The target is a bacterial transcriptional regulator of the DeoR family, or possibly one domain of it: MEARGGEDVGAAERRQQILELLCQRRKETVSNLAAELGVCERTIRRDIEMLTLQYPIETVCGRYGGGVKLADWYYQGRRRLTPRQTALLRRLAAGLQGEDLEDMNQILVQFAS

The starting design is a minibinder of 84 residues: PSEETRKFLEKFKKFLEKFLEKMENGDFDEEKQTKEMSKFLRENTKGVDLSEEIEEMVDFLAYLAFDEKQAKIAIKIVKALINQ

Predicted starting complex, target first:
């Protein structure tokens, strides 16, 4: 009798690995994931479908090539302001005072790069 | 900001206010709210000509929105963007 448990513990572990790779690399192709994890692309697509139920995974087409990524705002590591974001916030701060200025400065200090 | 950008920012401000309200009321489900944020951004930026500066800031503000204190500040930043 052929086992029907292709969705067993091994599949759950593989899906966790995919999520970790997407967190670390921000973007990957289905082809690379399949090659790295030793499964066919169809299996990776099924895994992505399952992960999308819980995580903001996006398909990236025509813009940067094909692939999948976690949404940019769903960053799990240390988040820092870019120079452009910093410059914009400093420009906005020039028109603020009181508590609003204090709140802005708190963000600038906390997320400085 | 352009009228198109201002209209988007007004929608984003209202969205963030509802987001914060759910956190204050204890009605916040991170998984559900993550999907709603993703849907909001996808639907409301489609066909909208936002500058890279604004797009980059909106992504940061969306990140801030998942903490109650930071969400309050994010709303203030959106107000400042609307009024600059």
């Amino acid at each position: 009798m052929e086992a029907r448990g292709g969705e067993d513990v091994g599949a759950a572990e593989r899906r966790q690995q995919i999520l970790e790779l997407l967190c670390q690399r921000r973007k990957e192709t289905v082809s690379n994931l399949a090659a790295e994890l030793g499964v066919c692309e169809r299996t990776i697509r099924r895994d992505i479908e399952m992960l999308t139920l819980q995580y903001p995974i996006e398909t990236v087409c025509g813009r940067y090539g094909g692939g999948v990524k976690l949404a940019d705002w769903y960053y799990q590591g240390r988040r820092r302001l870019t120079p452009r974001q910093t410059a914009l916030l400093r420009r906005l701060a020039a028109g603020l005072q009181g508590e609003d200025l204090e709140d802005m400065n708190q963000i600038l200090v906390q997320f400085a790069s | 900001p352009s009228e198109e950008t201002r209209k988007f920012l007004e929608k984003f401000k209202k969205f963030l206010e509802k987001f914060l309200e759910k956190m204050e009321n204890g009605d916040f489900d991170e998984e559900k709210q993550t999907k709603e944020m993703s849907k909001f951004l996808r639907e409301n930026t489609k066909g909208v000509d936002l500058s890279e500066e604004i797009e980059e800031m909106v992504d940061f503000l969306a990140y801030l929105a998942f903490d109650e204190k930071q969400a309050k500040i994010a709303i203030k930043i959106v107000k400042a963007l609307i009024n600059q």

The site is largely helical. Binder helices 3 and 4 lay Met57, Phe60, Leu64, Ile73 and Ile77 against a nonpolar surface formed by target Leu81, Leu88, Leu89, Met104, Ile107 and Phe111. Around it, binder glutamates pair with target Arg84 and Arg91, and binder Lys76 with target Asp100 and Asp103. Binder Thr34, in helix 2, and Phe66 touch Trp73 in a target loop.

All structures here are predicted, and the outcomes are computed from their interfaces rather than measured. Each mutant is compared with the reference, the best design so far.

The mutant p.Thr34Ser + p.Glu53Lys + p.Ile73Thr is predicted to be strongly deleterious. In the reference, Thr34 touches target Trp73, Glu53 pairs with target Arg91, and Ile73 lies against target Asp103 and Ile107. Lysine may be repelled by the arginine, but the mutant cannot be placed reliably, and the three effects cannot be separated.

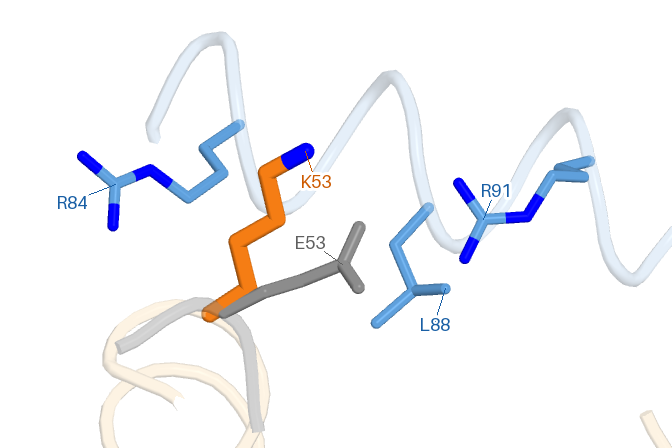
Binder p.Glu53Lys overlaid on the reference pose, with the old side chain gray, the new one orange, and target Arg84, Leu88 and Arg91 blue. Here and below, any dashes link polar atoms that lie close in one sampled model; the text goes by what most predictions agree on, which may be fewer bonds.

Next, p.Lys35Glu + p.Met57Leu + p.Ile73Tyr is also predicted to be strongly deleterious. Binder Lys35 has no steady partner, whereas Met57 rests on target Gln85, Leu88 and Leu89. A branched leucine there, or a bulky tyrosine at 73, might fit poorly, though there is no dependable model to check.

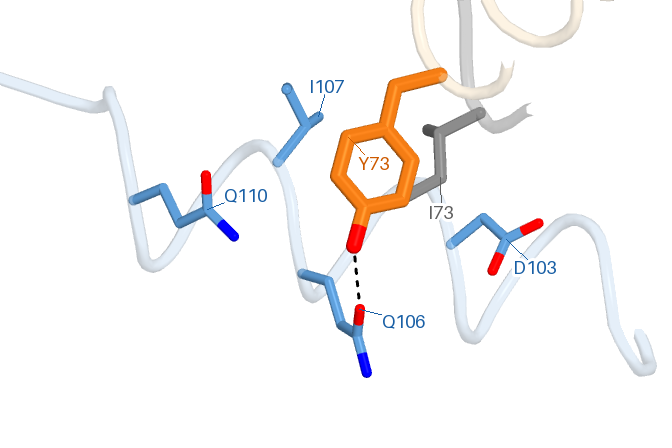
Binder p.Ile73Tyr with target Asp103, Gln106, Ile107 and Gln110.

For p.Glu53Asp + p.Glu56Leu + p.Ala80Leu, the predicted effect is deleterious. The shorter Asp53 pairs with target Arg84 instead of Arg91, and Leu56 gives up the glutamate's hydrogen bond to target Thr82 and salt bridge to Arg84. Binder Leu80 reaches target Leu96 as well as Leu92, but new packing here and elsewhere apparently fails to offset the losses.

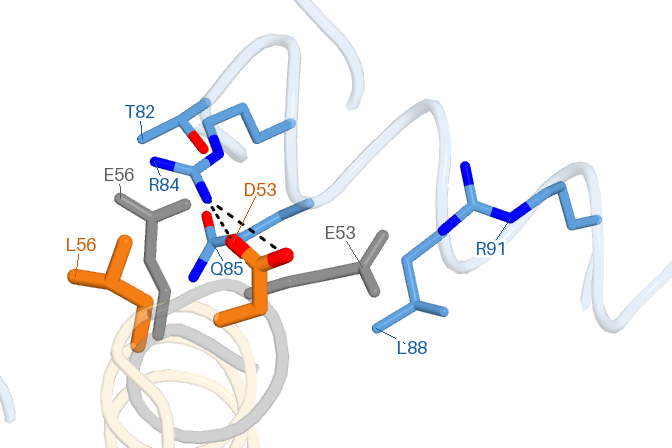
Binder p.Glu53Asp + p.Glu56Leu with target Thr82, Arg84, Gln85 and Arg91.

On its own, p.Glu52Tyr is predicted to be deleterious. This helix 3 position trades a salt bridge with target Arg84 for simple packing. Although contacts appear elsewhere, the arginine seems better served by a negative charge than by a ring.

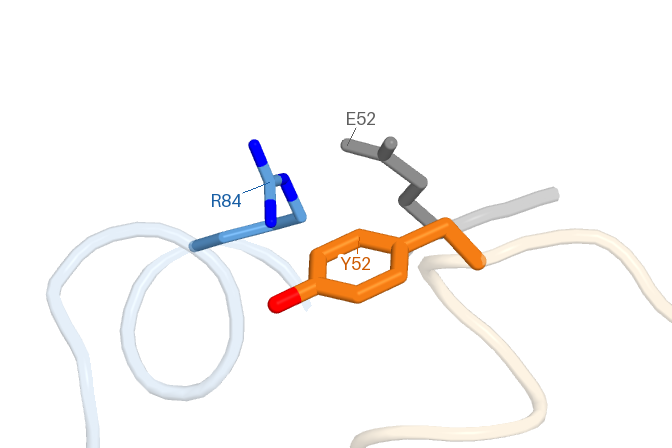
Binder p.Glu52Tyr beside target Arg84.

A strongly deleterious effect is predicted for p.Leu41Phe + p.Glu53Asp + p.Leu81Arg, and no convincing complex emerges. Binder Leu41 has no steady contact in the reference, while binder Leu81 sits against target Leu88 and Leu92. A charge among those leucines is a plausible cost, as is shortening the partner of target Arg91.

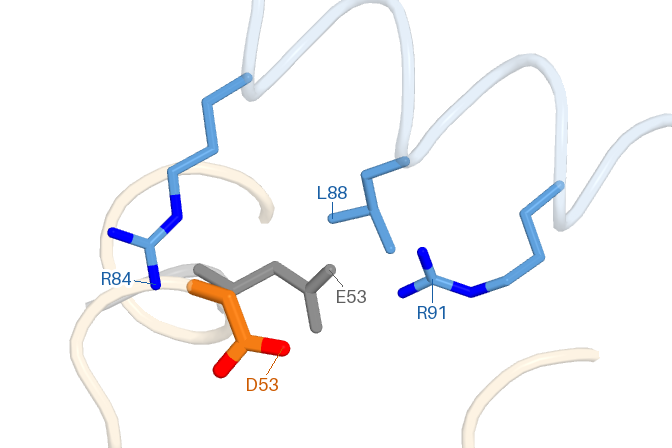
Binder p.Glu53Asp with target Arg84, Leu88 and Arg91.

The substitution p.Phe60Gln is predicted to be strongly deleterious. From helix 3, the reference ring spans target Arg79, Leu81, Ile107 and Phe111. With glutamine the binder's placement becomes uncertain, probably because a smaller, polar side chain cannot cover this mostly hydrophobic patch.

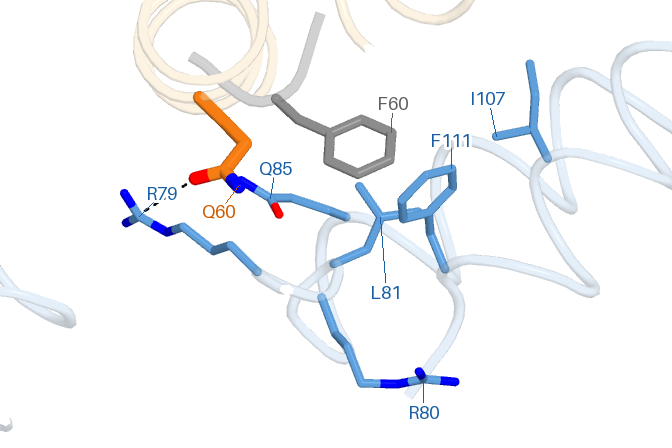
Binder p.Phe60Gln among target Arg79, Leu81, Ile107 and Phe111.

One helical turn along, p.Leu64Phe is likewise predicted to be strongly deleterious. Leucine fits against target Ile107 and Phe111, whereas the mutant yields no trustworthy arrangement. Both side chains are hydrophobic, so size or shape is the likely difficulty.

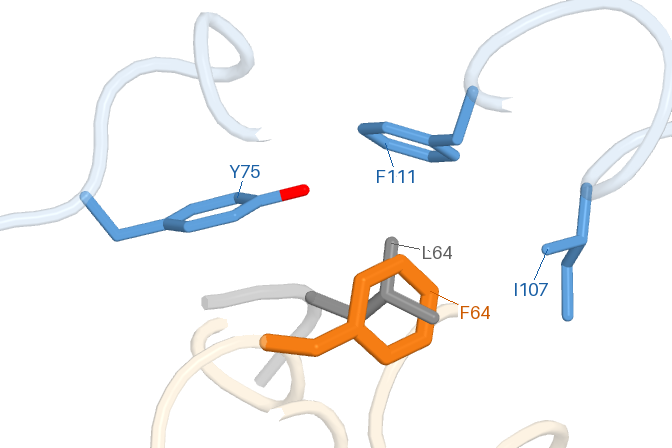
Binder p.Leu64Phe with target Tyr75, Ile107 and Phe111.

The combination p.Glu53Asp + p.Ile73Thr + p.Ile77Arg is predicted to be strongly deleterious, leaving the binding mode unresolved. Binder Ile77 normally meets target Leu89 and Met104. Burying arginine there would be expected to be costly, but the accompanying substitutions may contribute.

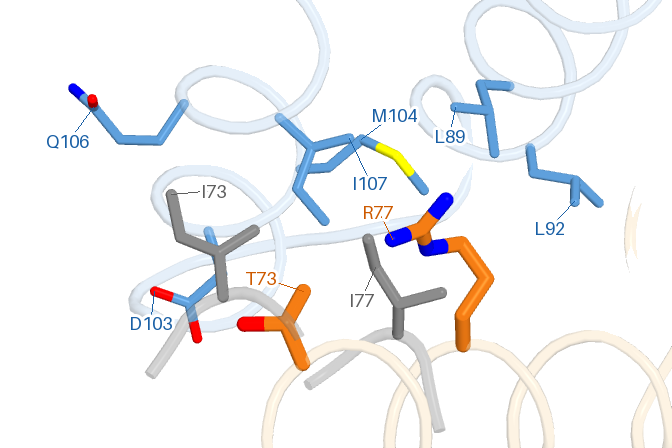
Binder p.Ile73Thr + p.Ile77Arg with target Leu89, Asp103, Met104 and Ile107.

With p.Ile73Phe, the prediction is again strongly deleterious. The ring keeps target Asp103 and Ile107 and adds Met104, while binder Ile77 shifts from Met104 to target Leu92 and binder Gln84 loses that leucine. A large ring may disturb how helix 4 sits, which would also fit the earlier tyrosine mutant.

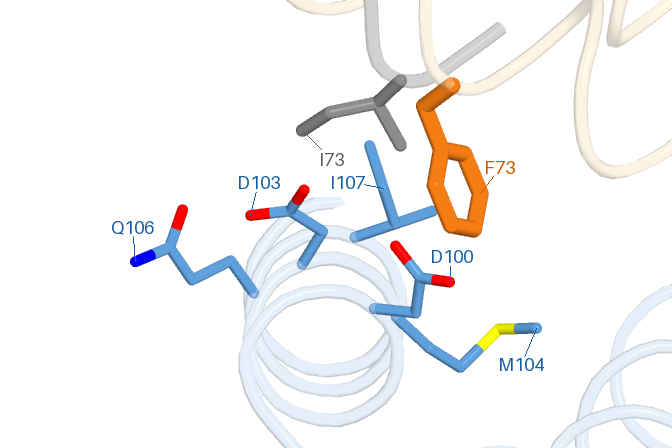
Binder p.Ile73Phe with target Asp103, Met104 and Ile107.

In helix 2, p.Glu31His is predicted to be beneficial. Glutamate has no steady partner, but histidine rests against target Gln54 and hydrogen-bonds to its backbone, plausibly anchoring this edge of the interface. Binder Lys35 also reaches target Leu53, and binder Asp59 meets target Trp73. This mutant becomes the reference.

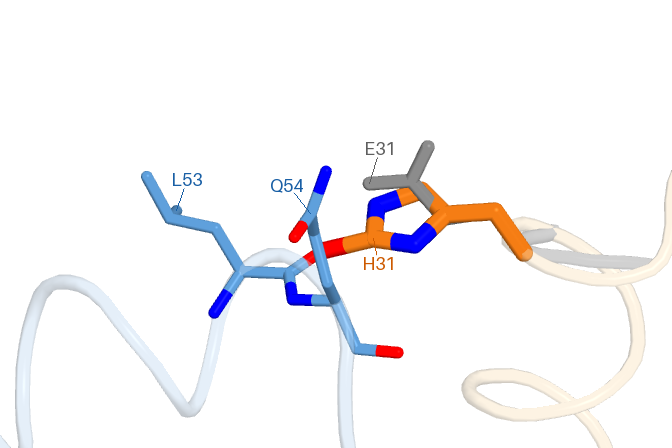
Binder p.Glu31His beside target Leu53 and Gln54.

Adding p.Asp59Asn in helix 3 is predicted to be beneficial too. The aspartate lies close to target Asp72, another negative charge. Asparagine keeps the packing against target Asp72 and Trp73 and gains a backbone hydrogen bond with Arg79. Relief of repulsion probably helps, even though binder Lys35 loses target Leu53. The reference now carries His31 and Asn59.

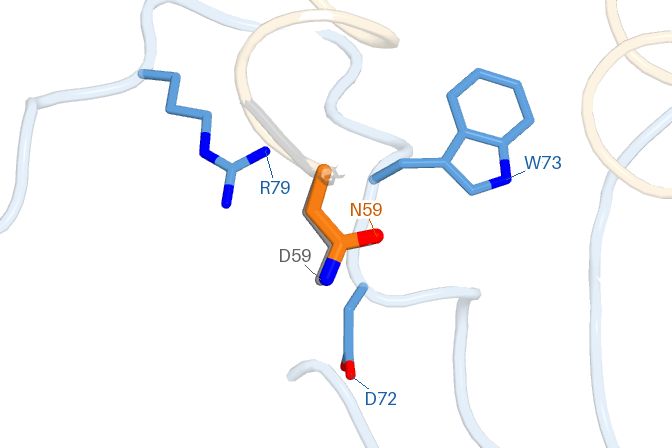
Binder p.Asp59Asn with target Asp72, Trp73 and Arg79.

The mutant p.Glu56Lys + p.Phe66Ser + p.Leu81Lys is predicted to be strongly deleterious and has no well-defined position on the target. It reverses the charge facing target Arg84, removes a ring from target Trp73, and puts a charge beside target Leu88 and Leu92. Any of these could be responsible.

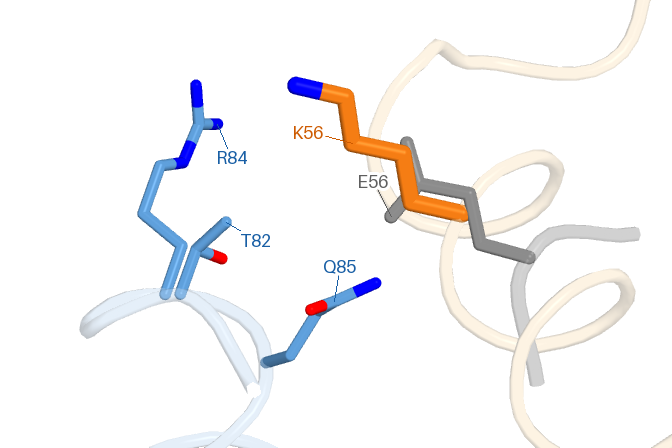
Binder p.Glu56Lys with target Thr82, Arg84 and Gln85.

For p.Phe60Val, a strongly deleterious outcome is predicted. Valine still touches target Leu81 and Gln85 but loses Arg79, Ile107 and Phe111, and binder Glu56 loses its hydrogen bonds. Together with the glutamine result, this suggests that position 60 needs the reach of a large side chain as well as nonpolar character.

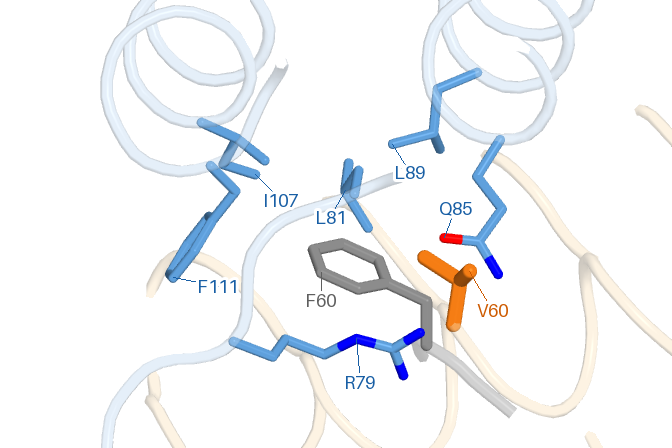
Binder p.Phe60Val among target Arg79, Leu81, Gln85, Ile107 and Phe111.

The combination p.Ser38Asn + p.Gln70Asn + p.Ile73Thr is predicted to be beneficial. In helix 2, Ser38 only grazes target Pro56 and Trp73, whereas Asn38 lies against both and hydrogen-bonds to the tryptophan. In helix 4, Asn70 exchanges target Phe111 for Ile107 and a hydrogen bond to Gln110, while Thr73 keeps the isoleucine's partners. Binder Glu56 gains packing on target Thr82 and Gln85 but loses its salt bridge to Arg84. The new hydrogen bonds may explain the gain, though no substitution is tested alone. All three join the reference.

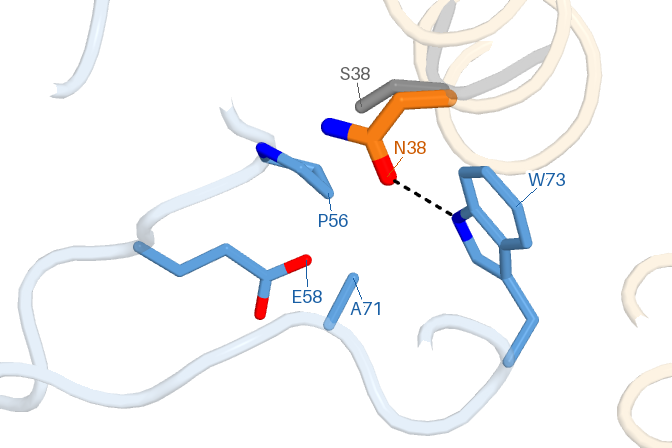
Binder p.Ser38Asn with target Pro56, Glu58, Ala71 and Trp73.

Next, p.Met37Gly + p.Glu52Asp + p.Leu64Glu is predicted to be strongly deleterious, with no credible docking. Glycine removes a side chain from target Trp73 and may loosen helix 2, aspartate shortens the partner of target Arg84, and glutamate brings charge to target Ile107 and Phe111. Their separate costs are unknown.

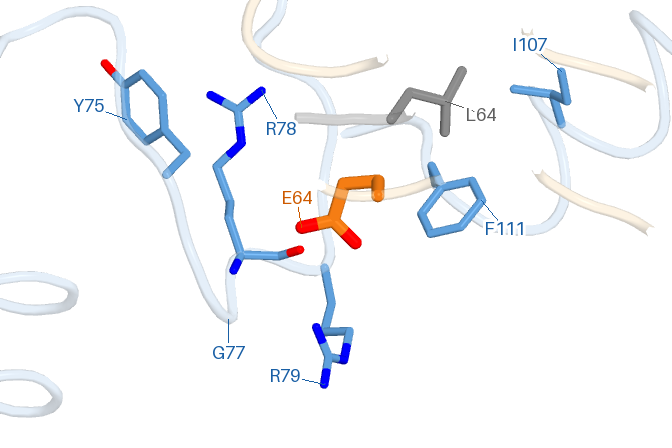
Binder p.Leu64Glu with target Tyr75, Arg79, Ile107 and Phe111.

The predicted effect of p.His31Glu + p.Thr34Val + p.Leu41Ile is deleterious. Binder Val34 and Ile41 keep their predecessors' contacts around target Trp73. Glu31 still touches target Gln54 but loses the backbone hydrogen bond and the contact with Tyr55, and binder Glu56 loses target Thr82. Reversing the histidine substitution is the likeliest cause, given its earlier benefit in isolation.

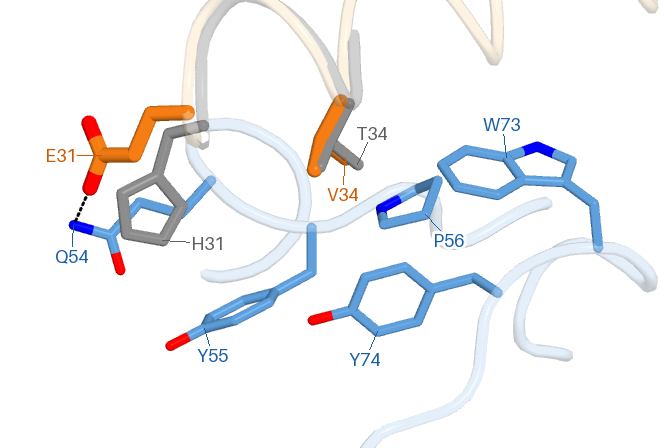
Binder p.His31Glu + p.Thr34Val with target Gln54, Tyr55, Pro56, Trp73 and Tyr74.

The best design overall carries p.Glu31His + p.Ser38Asn + p.Asp59Asn + p.Gln70Asn + p.Ile73Thr. Together these are predicted to be strongly beneficial relative to the start, and the interface is modelled with confidence. Its sequence is: PSEETRKFLEKFKKFLEKFLEKMENGDFDEHKQTKEMNKFLRENTKGVDLSEEIEEMVNFLAYLAFDEKNAKTAIKIVKALINQ

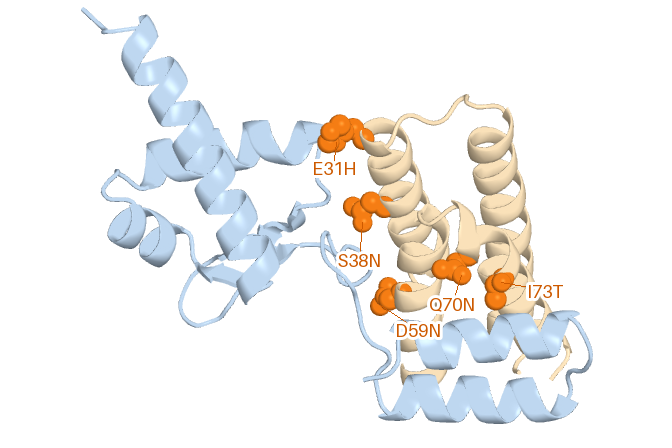
The final complex, with the target pale blue, the binder pale orange, and side chains that differ from the start as orange spheres.

For this target, the predictions favor a closely fitted hydrophobic core. Binder Phe60 and Leu64, facing target Ile107 and Phe111, have the clearest support. Binder Met57, Ile77 and Leu81 cover the neighboring nonpolar surface, although their substitutions come only in combinations. Position 73 accepts isoleucine or, in the right company, threonine.

Around the core, the predictions favor binder Glu52 opposite target Arg84 and, less directly, Glu53 opposite Arg91 and Glu56 beside Thr82. They also favor binder His31 at the backbone of target Gln54 and a neutral Asn59 beside target Asp72. Binder Asn38 and Asn70, hydrogen-bonded to target Trp73 and Gln110, are supported as part of a group. Binder Tyr63 and Lys76 make contacts too but remain untested.

The predictions argue against shrinking binder position 60, placing bulky rings at 64 or 73, introducing charge onto the hydrophobic face, and setting like charges opposite each other across the interface.